An antibody Fv against an RNA-binding S4 domain-containing protein from Hyphomicrobiales

Target sequence: MAAARPEEASPDRARLDVWLWRARVVKTRALAARLAESGHVRVNGRRTTAPGRGVRTGDVLTIALESTVRVLRVADLGARRGPPSEARGLFVELGAAAPLN

Starting design, numbered sequentially along each chain: VH: QVQLVQSGAEVKKPGESLKISCKGSGYSSTDKYVGWVRQKPGKGLEWVGIIDTDESKTRYSPSFQGLVTFSADKSSSTAYLQWSSLQASDTAIYYCARSTDSYPPSGLGVWGQGTTVTVSS VL: QSVLTQPPSASGTPGQRVTISCSGGSSNIGLAGVNWYQQLPATAPKLLIYNDDERPSGVSDRFSGSKSGTSASLAISGLQSVDEADYFCAAFDVSLNAYLFGGGTKLTVL

Predicted starting complex, target first:
Amino acid sequence: MAAARPEEASPDRARLDVWLWRARVVKTRALAARLAESGHVRVNGRRTTAPGRGVRTGDVLTIALESTVRVLRVADLGARRGPPSEARGLFVELGAAAPLN
Amino acid sequence: QVQLVQSGAEVKKPGESLKISCKGSGYSSTDKYVGWVRQKPGKGLEWVGIIDTDESKTRYSPSFQGLVTFSADKSSSTAYLQWSSLQASDTAIYYCARSTDSYPPSGLGVWGQGTTVTVSS
Amino acid sequence: QSVLTQPPSASGTPGQRVTISCSGGSSNIGLAGVNWYQQLPATAPKLLIYNDDERPSGVSDRFSGSKSGTSASLAISGLQSVDEADYFCAAFDVSLNAYLFGGGTKLTVL
Repeated sequence: MAAARPEEASPDRARLDVWLWRARVVKTRALAARLAESGHVRVNGRRTTAPGRGVRTGDVLTIALESTVRVLRVADLGARRGPPSEARGLFVELGAAAPLN
Repeated sequence: QVQLVQSGAEVKKPGESLKISCKGSGYSSTDKYVGWVRQKPGKGLEWVGIIDTDESKTRYSPSFQGLVTFSADKSSSTAYLQWSSLQASDTAIYYCARSTDSYPPSGLGVWGQGTTVTVSS
Repeated sequence: QSVLTQPPSASGTPGQRVTISCSGGSSNIGLAGVNWYQQLPATAPKLLIYNDDERPSGVSDRFSGSKSGTSASLAISGLQSVDEADYFCAAFDVSLNAYLFGGGTKLTVL
């Protein structure tokens, strides 16, 4: 028996690529989409290739960048790409691999 | 195509220095990282660390921090692993391997043949 | 002592399916991709599986990888005597800032 899903309300979810861009993980929306499409993002430990995958407050993202890995918990979905101080409020950094020295 | 050729076996005494090499077919923008892996006799694989051969930036495993030094010569496509003062516990086979990033979702796809280092008094 | 735990040995008969487990934690397998390496006697390791379940070109589809939570598994179907080797899982650990290898599993083909 298929479980009924709660109705997807857009206010409680953001697209992965939009959120990455709002959070200033990458400089552009296009780079955010490419990062997700290439399989470099895991949501709650599960790899995704869908830039439009919904993310919610509380989700844990593992973000594999060329020289580092970041682990961010989504704290706020945000409404726009604001200044860096606003972007830092969108997540809690749970861990990061140190960049090379 | 991409091949890693490591320098020959070494027999050393405790306290001596050593520099071993890993020569590749070239450093590319997609495959510029060289990782180093130790395997003691009869034991498993241990991560030593990794070097970005373009920028000579490094990351060492905590177990090896301060014990070894990585370097690279981009003009000769060669990476190096060196010790300033060998100990008997450094006796092992040392592998180099290439990676497209400094962490491993792609893994270590190309391996050298290994350099056997024996340190005994 | 390895953070990634593998059984020290496994065995199977030709033609059968064998699985090799790798148990890790929330800072490594739970967050990062899992790689598997095959080491035939007296040879360098060879990448067998990367990114949890992908095979490099030239690796038989008899080998497959999977991951659930903080554990990973390598499956070998249609077991052959040439599969007799040591198998290592590996994953990056964000807390340790290090690439970890499992302790290895010696596979015997009976």

All structures and binding changes here are computed predictions, not measurements.

1. Given light-chain Leu31→Ile, the model expects better binding than for the starting design, our initial reference. Like leucine, isoleucine rests against target Val71 and hydrogen-bonds through its backbone to Thr62. Light-chain Asp52 also gains a salt bridge to target Arg46. The branched side chain may fit this strand surface better, though its own contacts are unchanged. The edit is kept.

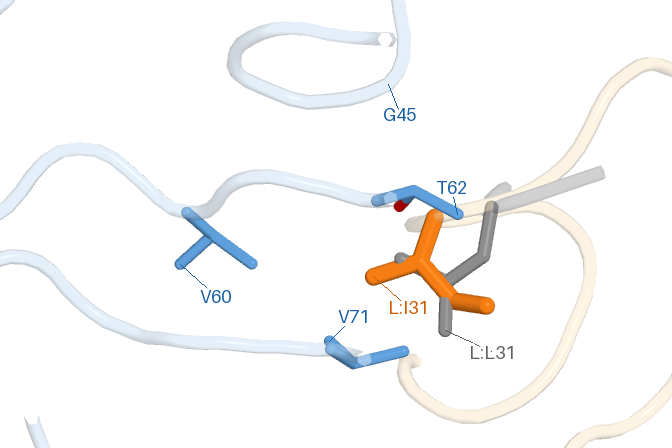
Light-chain Leu31→Ile, with the old side chain in gray, the new in orange, and target Gly45, Val60, Thr62 and Val71 in blue. Only one of the repeated predictions is pictured each time, with dashes for its possible hydrogen bonds; the text follows the consensus of the predictions, so the two can differ.

2. Heavy-chain Lys57→Val + light-chain Asn51→Glu, compared with the reference, produces much looser predicted binding. Lys57 lay along target Leu100 and Asn101, and Asn51 hydrogen-bonded to target Arg42. The variant cannot be placed reliably, so there are no new contacts to interpret and neither edit can be singled out. The reference stands.

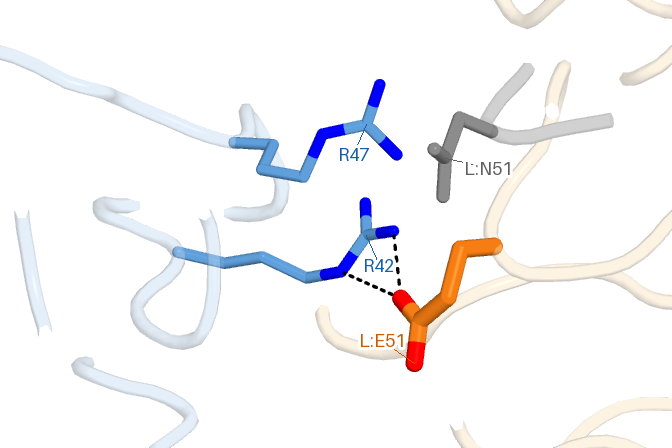
Light-chain Asn51→Glu, with target Arg42 and Arg47.

3. With heavy-chain Ser102→Tyr + light-chain Ala32→Met in place, the target is predicted to be engaged better than by the reference. Ser102 sat against target Leu100, whereas tyrosine only grazes Glu66. Ala32 hardly reached target Arg42, but methionine extends to Val69, a plausible hydrophobic gain. Heavy-chain Arg59 trades its Leu100 contact for a hydrogen bond to the target's Pro99 backbone, and light-chain Asp53 pairs with target Arg47 while the Arg46 bridge goes. Both edits carry forward, their contributions unresolved.

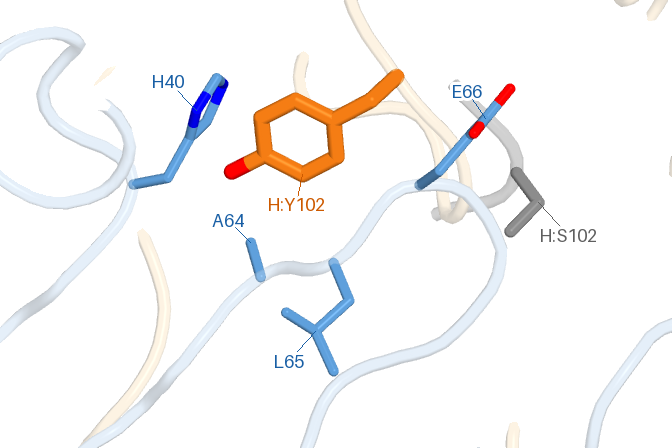
Heavy-chain Ser102→Tyr near target His40, Ala64, Leu65 and Glu66, with the old binder laid onto the new pose.

4. Given heavy-chain Ile50→Leu + light-chain Asn51→Trp, expected binding is essentially unaltered. Leu50 firms up a marginal contact with target Leu100. Trp51 gives up the hydrogen bond to target Arg42, spreads over Arg42, Gly45 and Thr62, and bonds to the Gly45 backbone. The pose shifts, however, and light-chain Ile31, Met32 and Asp52 lose their links to target Thr62, Val69 and Arg42, respectively. Gains and losses seem to cancel, and neither edit is kept.

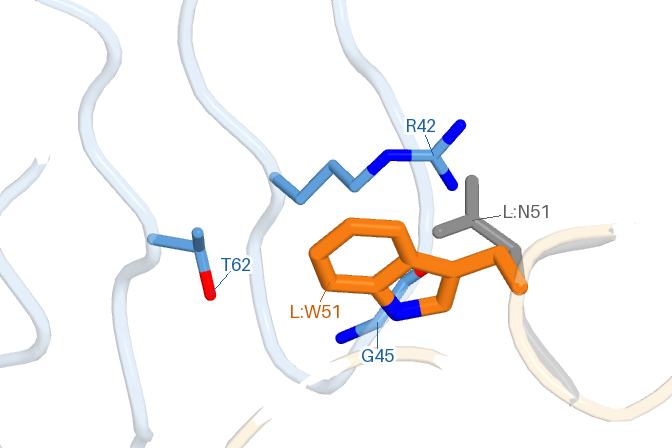
Light-chain Asn51→Trp near target Arg42, Gly45 and Thr62, with the old binder laid onto the new pose.

5. Light-chain Ile31→Arg, set against the reference, greatly loosens predicted binding. Arginine retains the backbone bond to target Thr62 and the contact with Val71, but light-chain Met32 moves from target Val69 to Thr62, and light-chain Asp53 loses target Arg47. A long, charged side chain probably suits this greasy spot poorly, especially with target arginines nearby. Isoleucine stays.

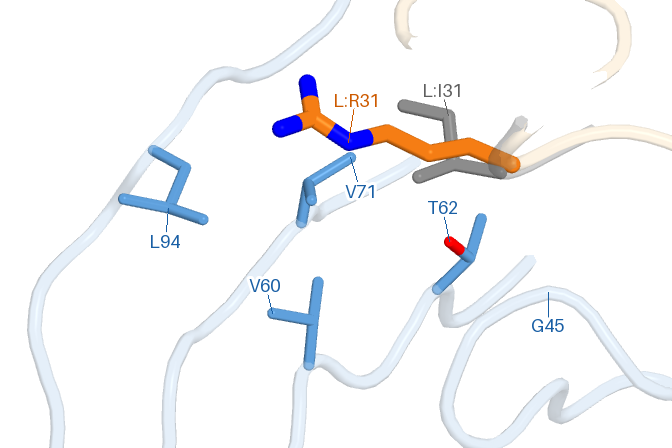
Light-chain Ile31→Arg, with target Val60, Thr62, Val71 and Leu94.

6. With heavy-chain Arg59→Lys + light-chain Asp52→Gln in place, the modelled engagement is far worse than the reference's. Arg59 bonded to the backbone of both target Ala98 and Pro99; lysine keeps only the Ala98 bond and leans on Leu100. Neutral Gln52 forfeits the salt bridge to target Arg42 and just brushes Gly45. The pose shifts, also costing light-chain Met32 and Asp53 their partners. Either edit could be responsible, and both are dropped.

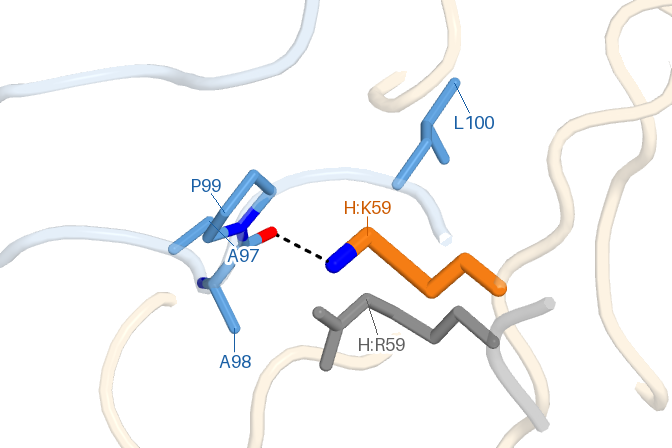
Heavy-chain Arg59→Lys, with target Ala97, Ala98, Pro99 and Leu100.

7. Given heavy-chain Arg59→Asn + light-chain Asn51→Gly, the model expects sharply diminished binding. Asparagine is probably too short to reproduce arginine's bonds to the target's Ala98 and Pro99 backbone, and glycine has no side chain to offer target Arg42. No trustworthy complex emerges to check either idea. The reference is unchanged.

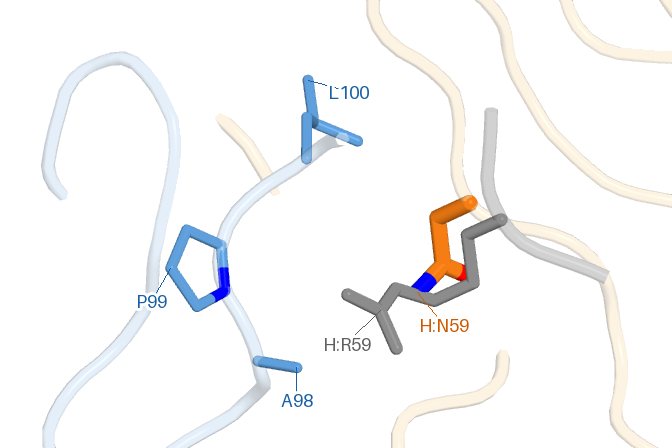
Heavy-chain Arg59→Asn, with target Ala98, Pro99 and Leu100.

8. Heavy-chain Tyr102→Ser + Tyr103→His + Pro104→Phe yields tighter predicted binding than the reference. The restored serine skims target Glu66, as tyrosine did. His103 moves from tyrosine's contact at target Ser67 to His40, Ala64 and Leu65. Where proline met only target Val69, Phe104 also covers Thr68 and Ala97 and makes a backbone-to-backbone hydrogen bond with Leu65, helped perhaps by the amide hydrogen that proline lacks. Heavy-chain Pro105 now touches Val69 too. CDR-H3 appears better seated as a whole, and all three edits enter the reference.

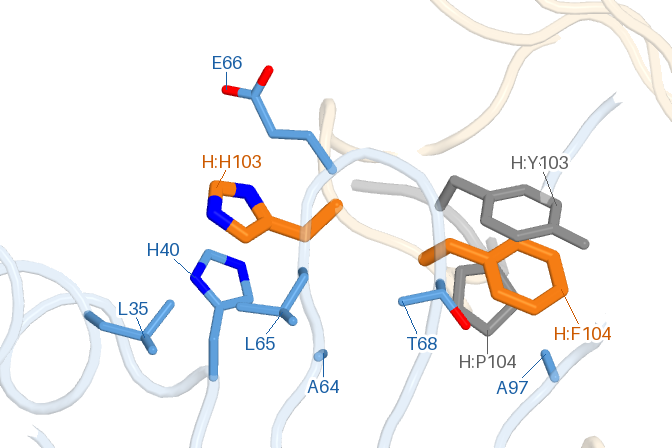
Heavy-chain Tyr103→His + Pro104→Phe near target His40, Ala64, Leu65, Thr68 and Ala97, with the old binder laid onto the new pose.

9. With heavy-chain Pro105→Thr + light-chain Phe92→Tyr in place, predicted engagement is better than the reference's. Both positions actually lose contact: Thr105 eases off target Val69, and Tyr92 leaves Val69 and only skims Ala97. The benefit may be indirect. Heavy-chain His103 exchanges its packing against target His40 and Leu65 for a hydrogen bond to the Leu65 backbone, heavy-chain Phe104 reaches target Ser67, and heavy-chain Arg59 recovers the Pro99 bond it lost in step 8. Both edits are kept.

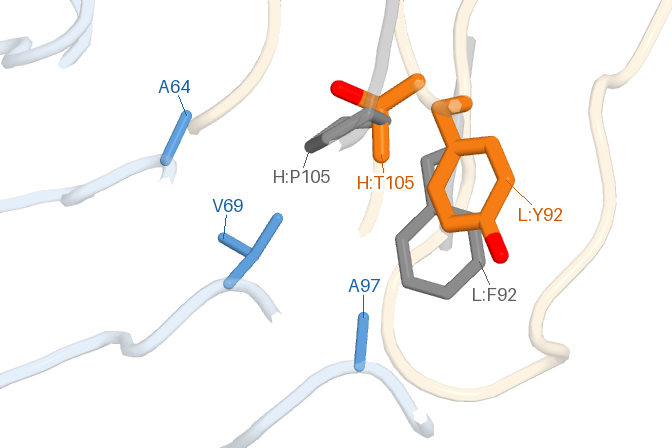
Heavy-chain Pro105→Thr + light-chain Phe92→Tyr, with target Ala64, Val69 and Ala97.

10. Given heavy-chain Tyr33→Phe + heavy-chain Arg59→Lys + light-chain Asp52→Thr, binding is expected to diminish. Phe33 preserves the ring contact with target Leu100, and Lys59 bonds to the target backbone at Ala98 instead of Pro99. Thr52 has no lasting partner, so the Arg42 salt bridge disappears, although light-chain Asn51 gains a hydrogen bond there. As in step 6, positions 59 and 52 change together and cannot be separated. The reference holds.

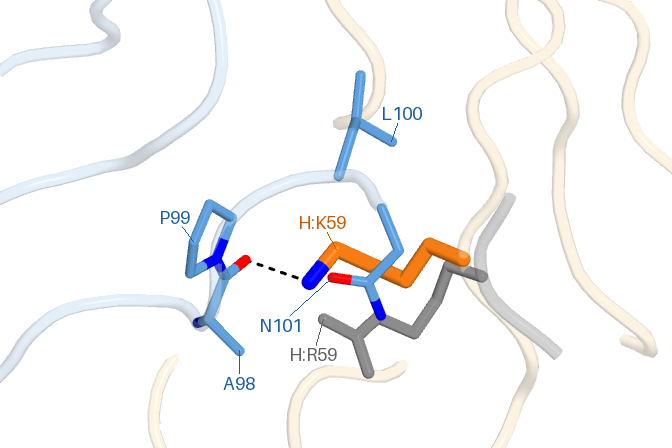
Heavy-chain Arg59→Lys, with target Ala98, Pro99, Leu100 and Asn101.

11. Heavy-chain Asp101→Leu + light-chain Tyr92→Thr leaves predicted binding much looser than the reference's. The old residues made only glancing contacts, with target His40 and Ala97 respectively, and the new ones make no persistent contact. Light-chain Val94 and Asn97 also lose their packing against target Ala97 and Ala98. The original side chains may support the loops' shapes, since their direct contacts hardly explain so large a drop. Both edits are discarded.

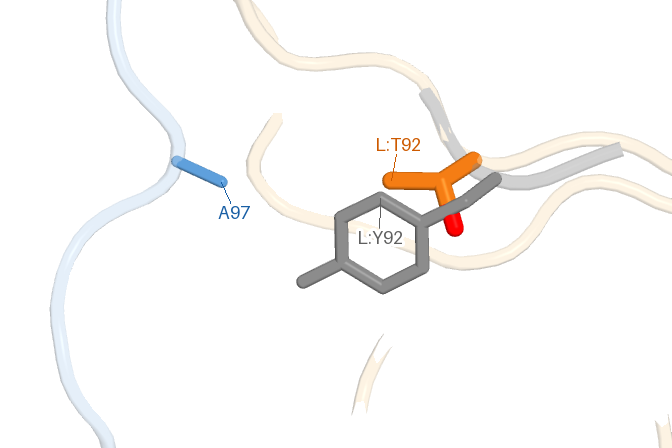
Light-chain Tyr92→Thr, with target Ala97.

12. With light-chain Gly33→Gln + Glu54→Gln in place, the target is predicted to be engaged about as well as by the reference. Position 33 remains at the fringe of target Arg42. Gln54 loses the salt bridge to target Arg47, while heavy-chain Phe104 picks up target Ala97. That bridge seems dispensable, or its loss is offset. Neither edit carries forward.

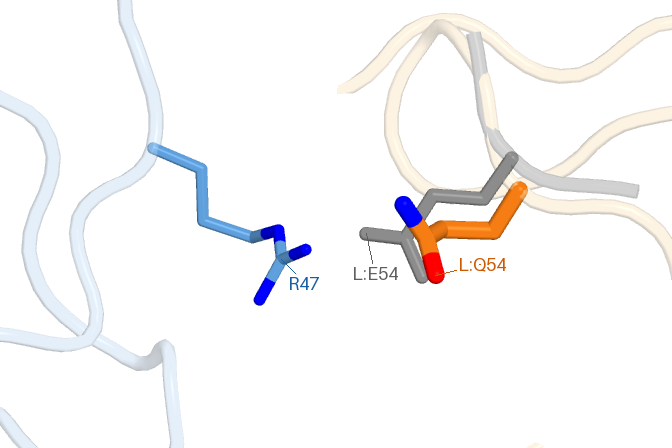
Light-chain Glu54→Gln, with target Arg47.

13. Given heavy-chain Tyr33→Arg + heavy-chain Ser56→Gly + light-chain Ile31→Val, the model expects little change in binding. Arg33 replaces the ring contact at target Leu100 with faint contacts to Glu66 and Leu100, and Gly56, like serine, is peripheral to target Asn101. Val31 keeps both the Thr62 bond and the Val71 contact, consistent with an aliphatic preference there. The reference remains.

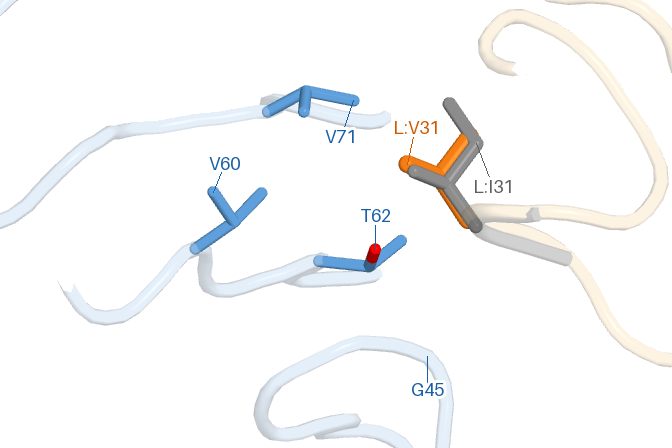
Light-chain Ile31→Val, with target Gly45, Val60, Thr62 and Val71.

14. Heavy-chain His103→Tyr + light-chain Glu54→Asp, relative to the reference, loosens predicted binding. Tyrosine spreads across target His40, Ala64, Leu65 and Glu66 but lacks histidine's bond to the Leu65 backbone. Asp54 maintains the bridge to target Arg47. Heavy-chain Lys32, Tyr33 and Ser102 all gain polar links to target Glu66, yet light-chain Val94 and Asn97 lose their packing against target Ala97 and Ala98, as in step 11. These losses may outweigh the broader contact, and the pair is dropped.

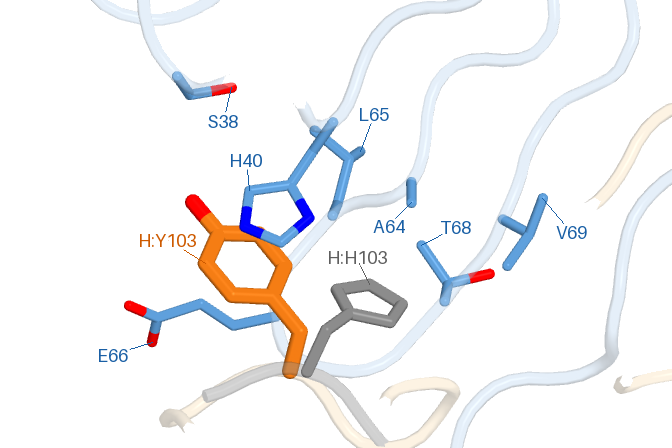
Heavy-chain His103→Tyr, with target His40, Ala64, Leu65 and Glu66.

15. With heavy-chain Phe104→Tyr + light-chain Gly33→Pro in place, modelled engagement roughly matches the reference's. Tyr104 retains target Thr68 and Leu100, lets go of Ser67 and adds a hydrogen bond to the Ala98 backbone. Pro33 sits more closely against target Arg42 than glycine did. Either aromatic ring seems acceptable at 104, and the edits are not kept.

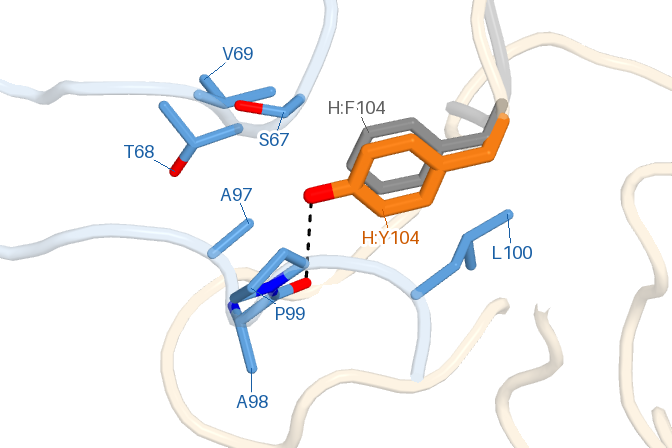
Heavy-chain Phe104→Tyr, with target Ser67, Thr68, Ala98 and Leu100.

The best design is that of step 9, with a confidently modelled interface and far better predicted binding than the start. It carries heavy-chain Tyr103→His + Pro104→Phe + Pro105→Thr and light-chain Leu31→Ile + Ala32→Met + Phe92→Tyr.

Final design: VH: QVQLVQSGAEVKKPGESLKISCKGSGYSSTDKYVGWVRQKPGKGLEWVGIIDTDESKTRYSPSFQGLVTFSADKSSSTAYLQWSSLQASDTAIYYCARSTDSHFTSGLGVWGQGTTVTVSS VL: QSVLTQPPSASGTPGQRVTISCSGGSSNIGIMGVNWYQQLPATAPKLLIYNDDERPSGVSDRFSGSKSGTSASLAISGLQSVDEADYFCAAYDVSLNAYLFGGGTKLTVL

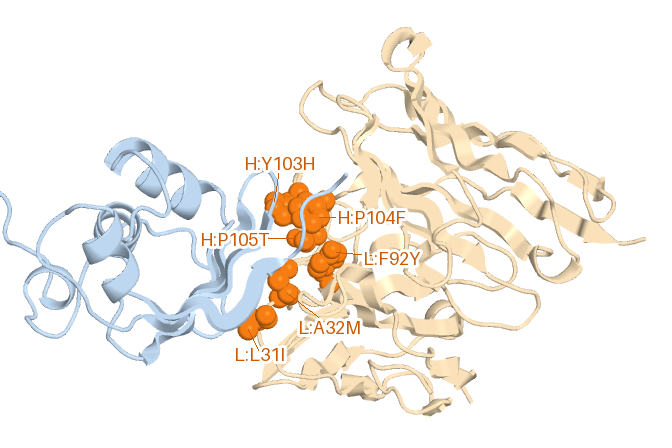
The final complex, with the target in pale blue, the binder in pale orange and side chains differing from the start as orange spheres.

The predictions favor a binder that grips both the target's strand face and its C-terminal tail. On the strands, light-chain 31 wants an aliphatic side chain against target Val71, best isoleucine, with its backbone bonded to Thr62. Around target Ala64 to Thr68, the favored combination is heavy-chain His103, bonding to the Leu65 backbone, and an aromatic at heavy-chain 104 that also reaches target Leu100.

Along the tail, heavy-chain Lys57, Thr58 and Arg59 hold target Pro99 to Asn101, with the long arginine bonding to exposed backbone. Light-chain Val94 and Asn97 cover target Ala96 to Ala98, perhaps supported by an aromatic at light-chain 92. At the basic edge, an acidic light-chain 52 facing target Arg42 looks more important than the light-chain Glu54 bridge to Arg47.

The clearest thing to avoid is arginine at light-chain 31. Replacing heavy-chain Arg59 or light-chain Asp52, or loosening the hold on target Ala97 and Ala98, also accompanies weaker predicted binding, though only in combined edits. Extra contacts alone do not ensure a predicted gain, particularly when they displace existing ones.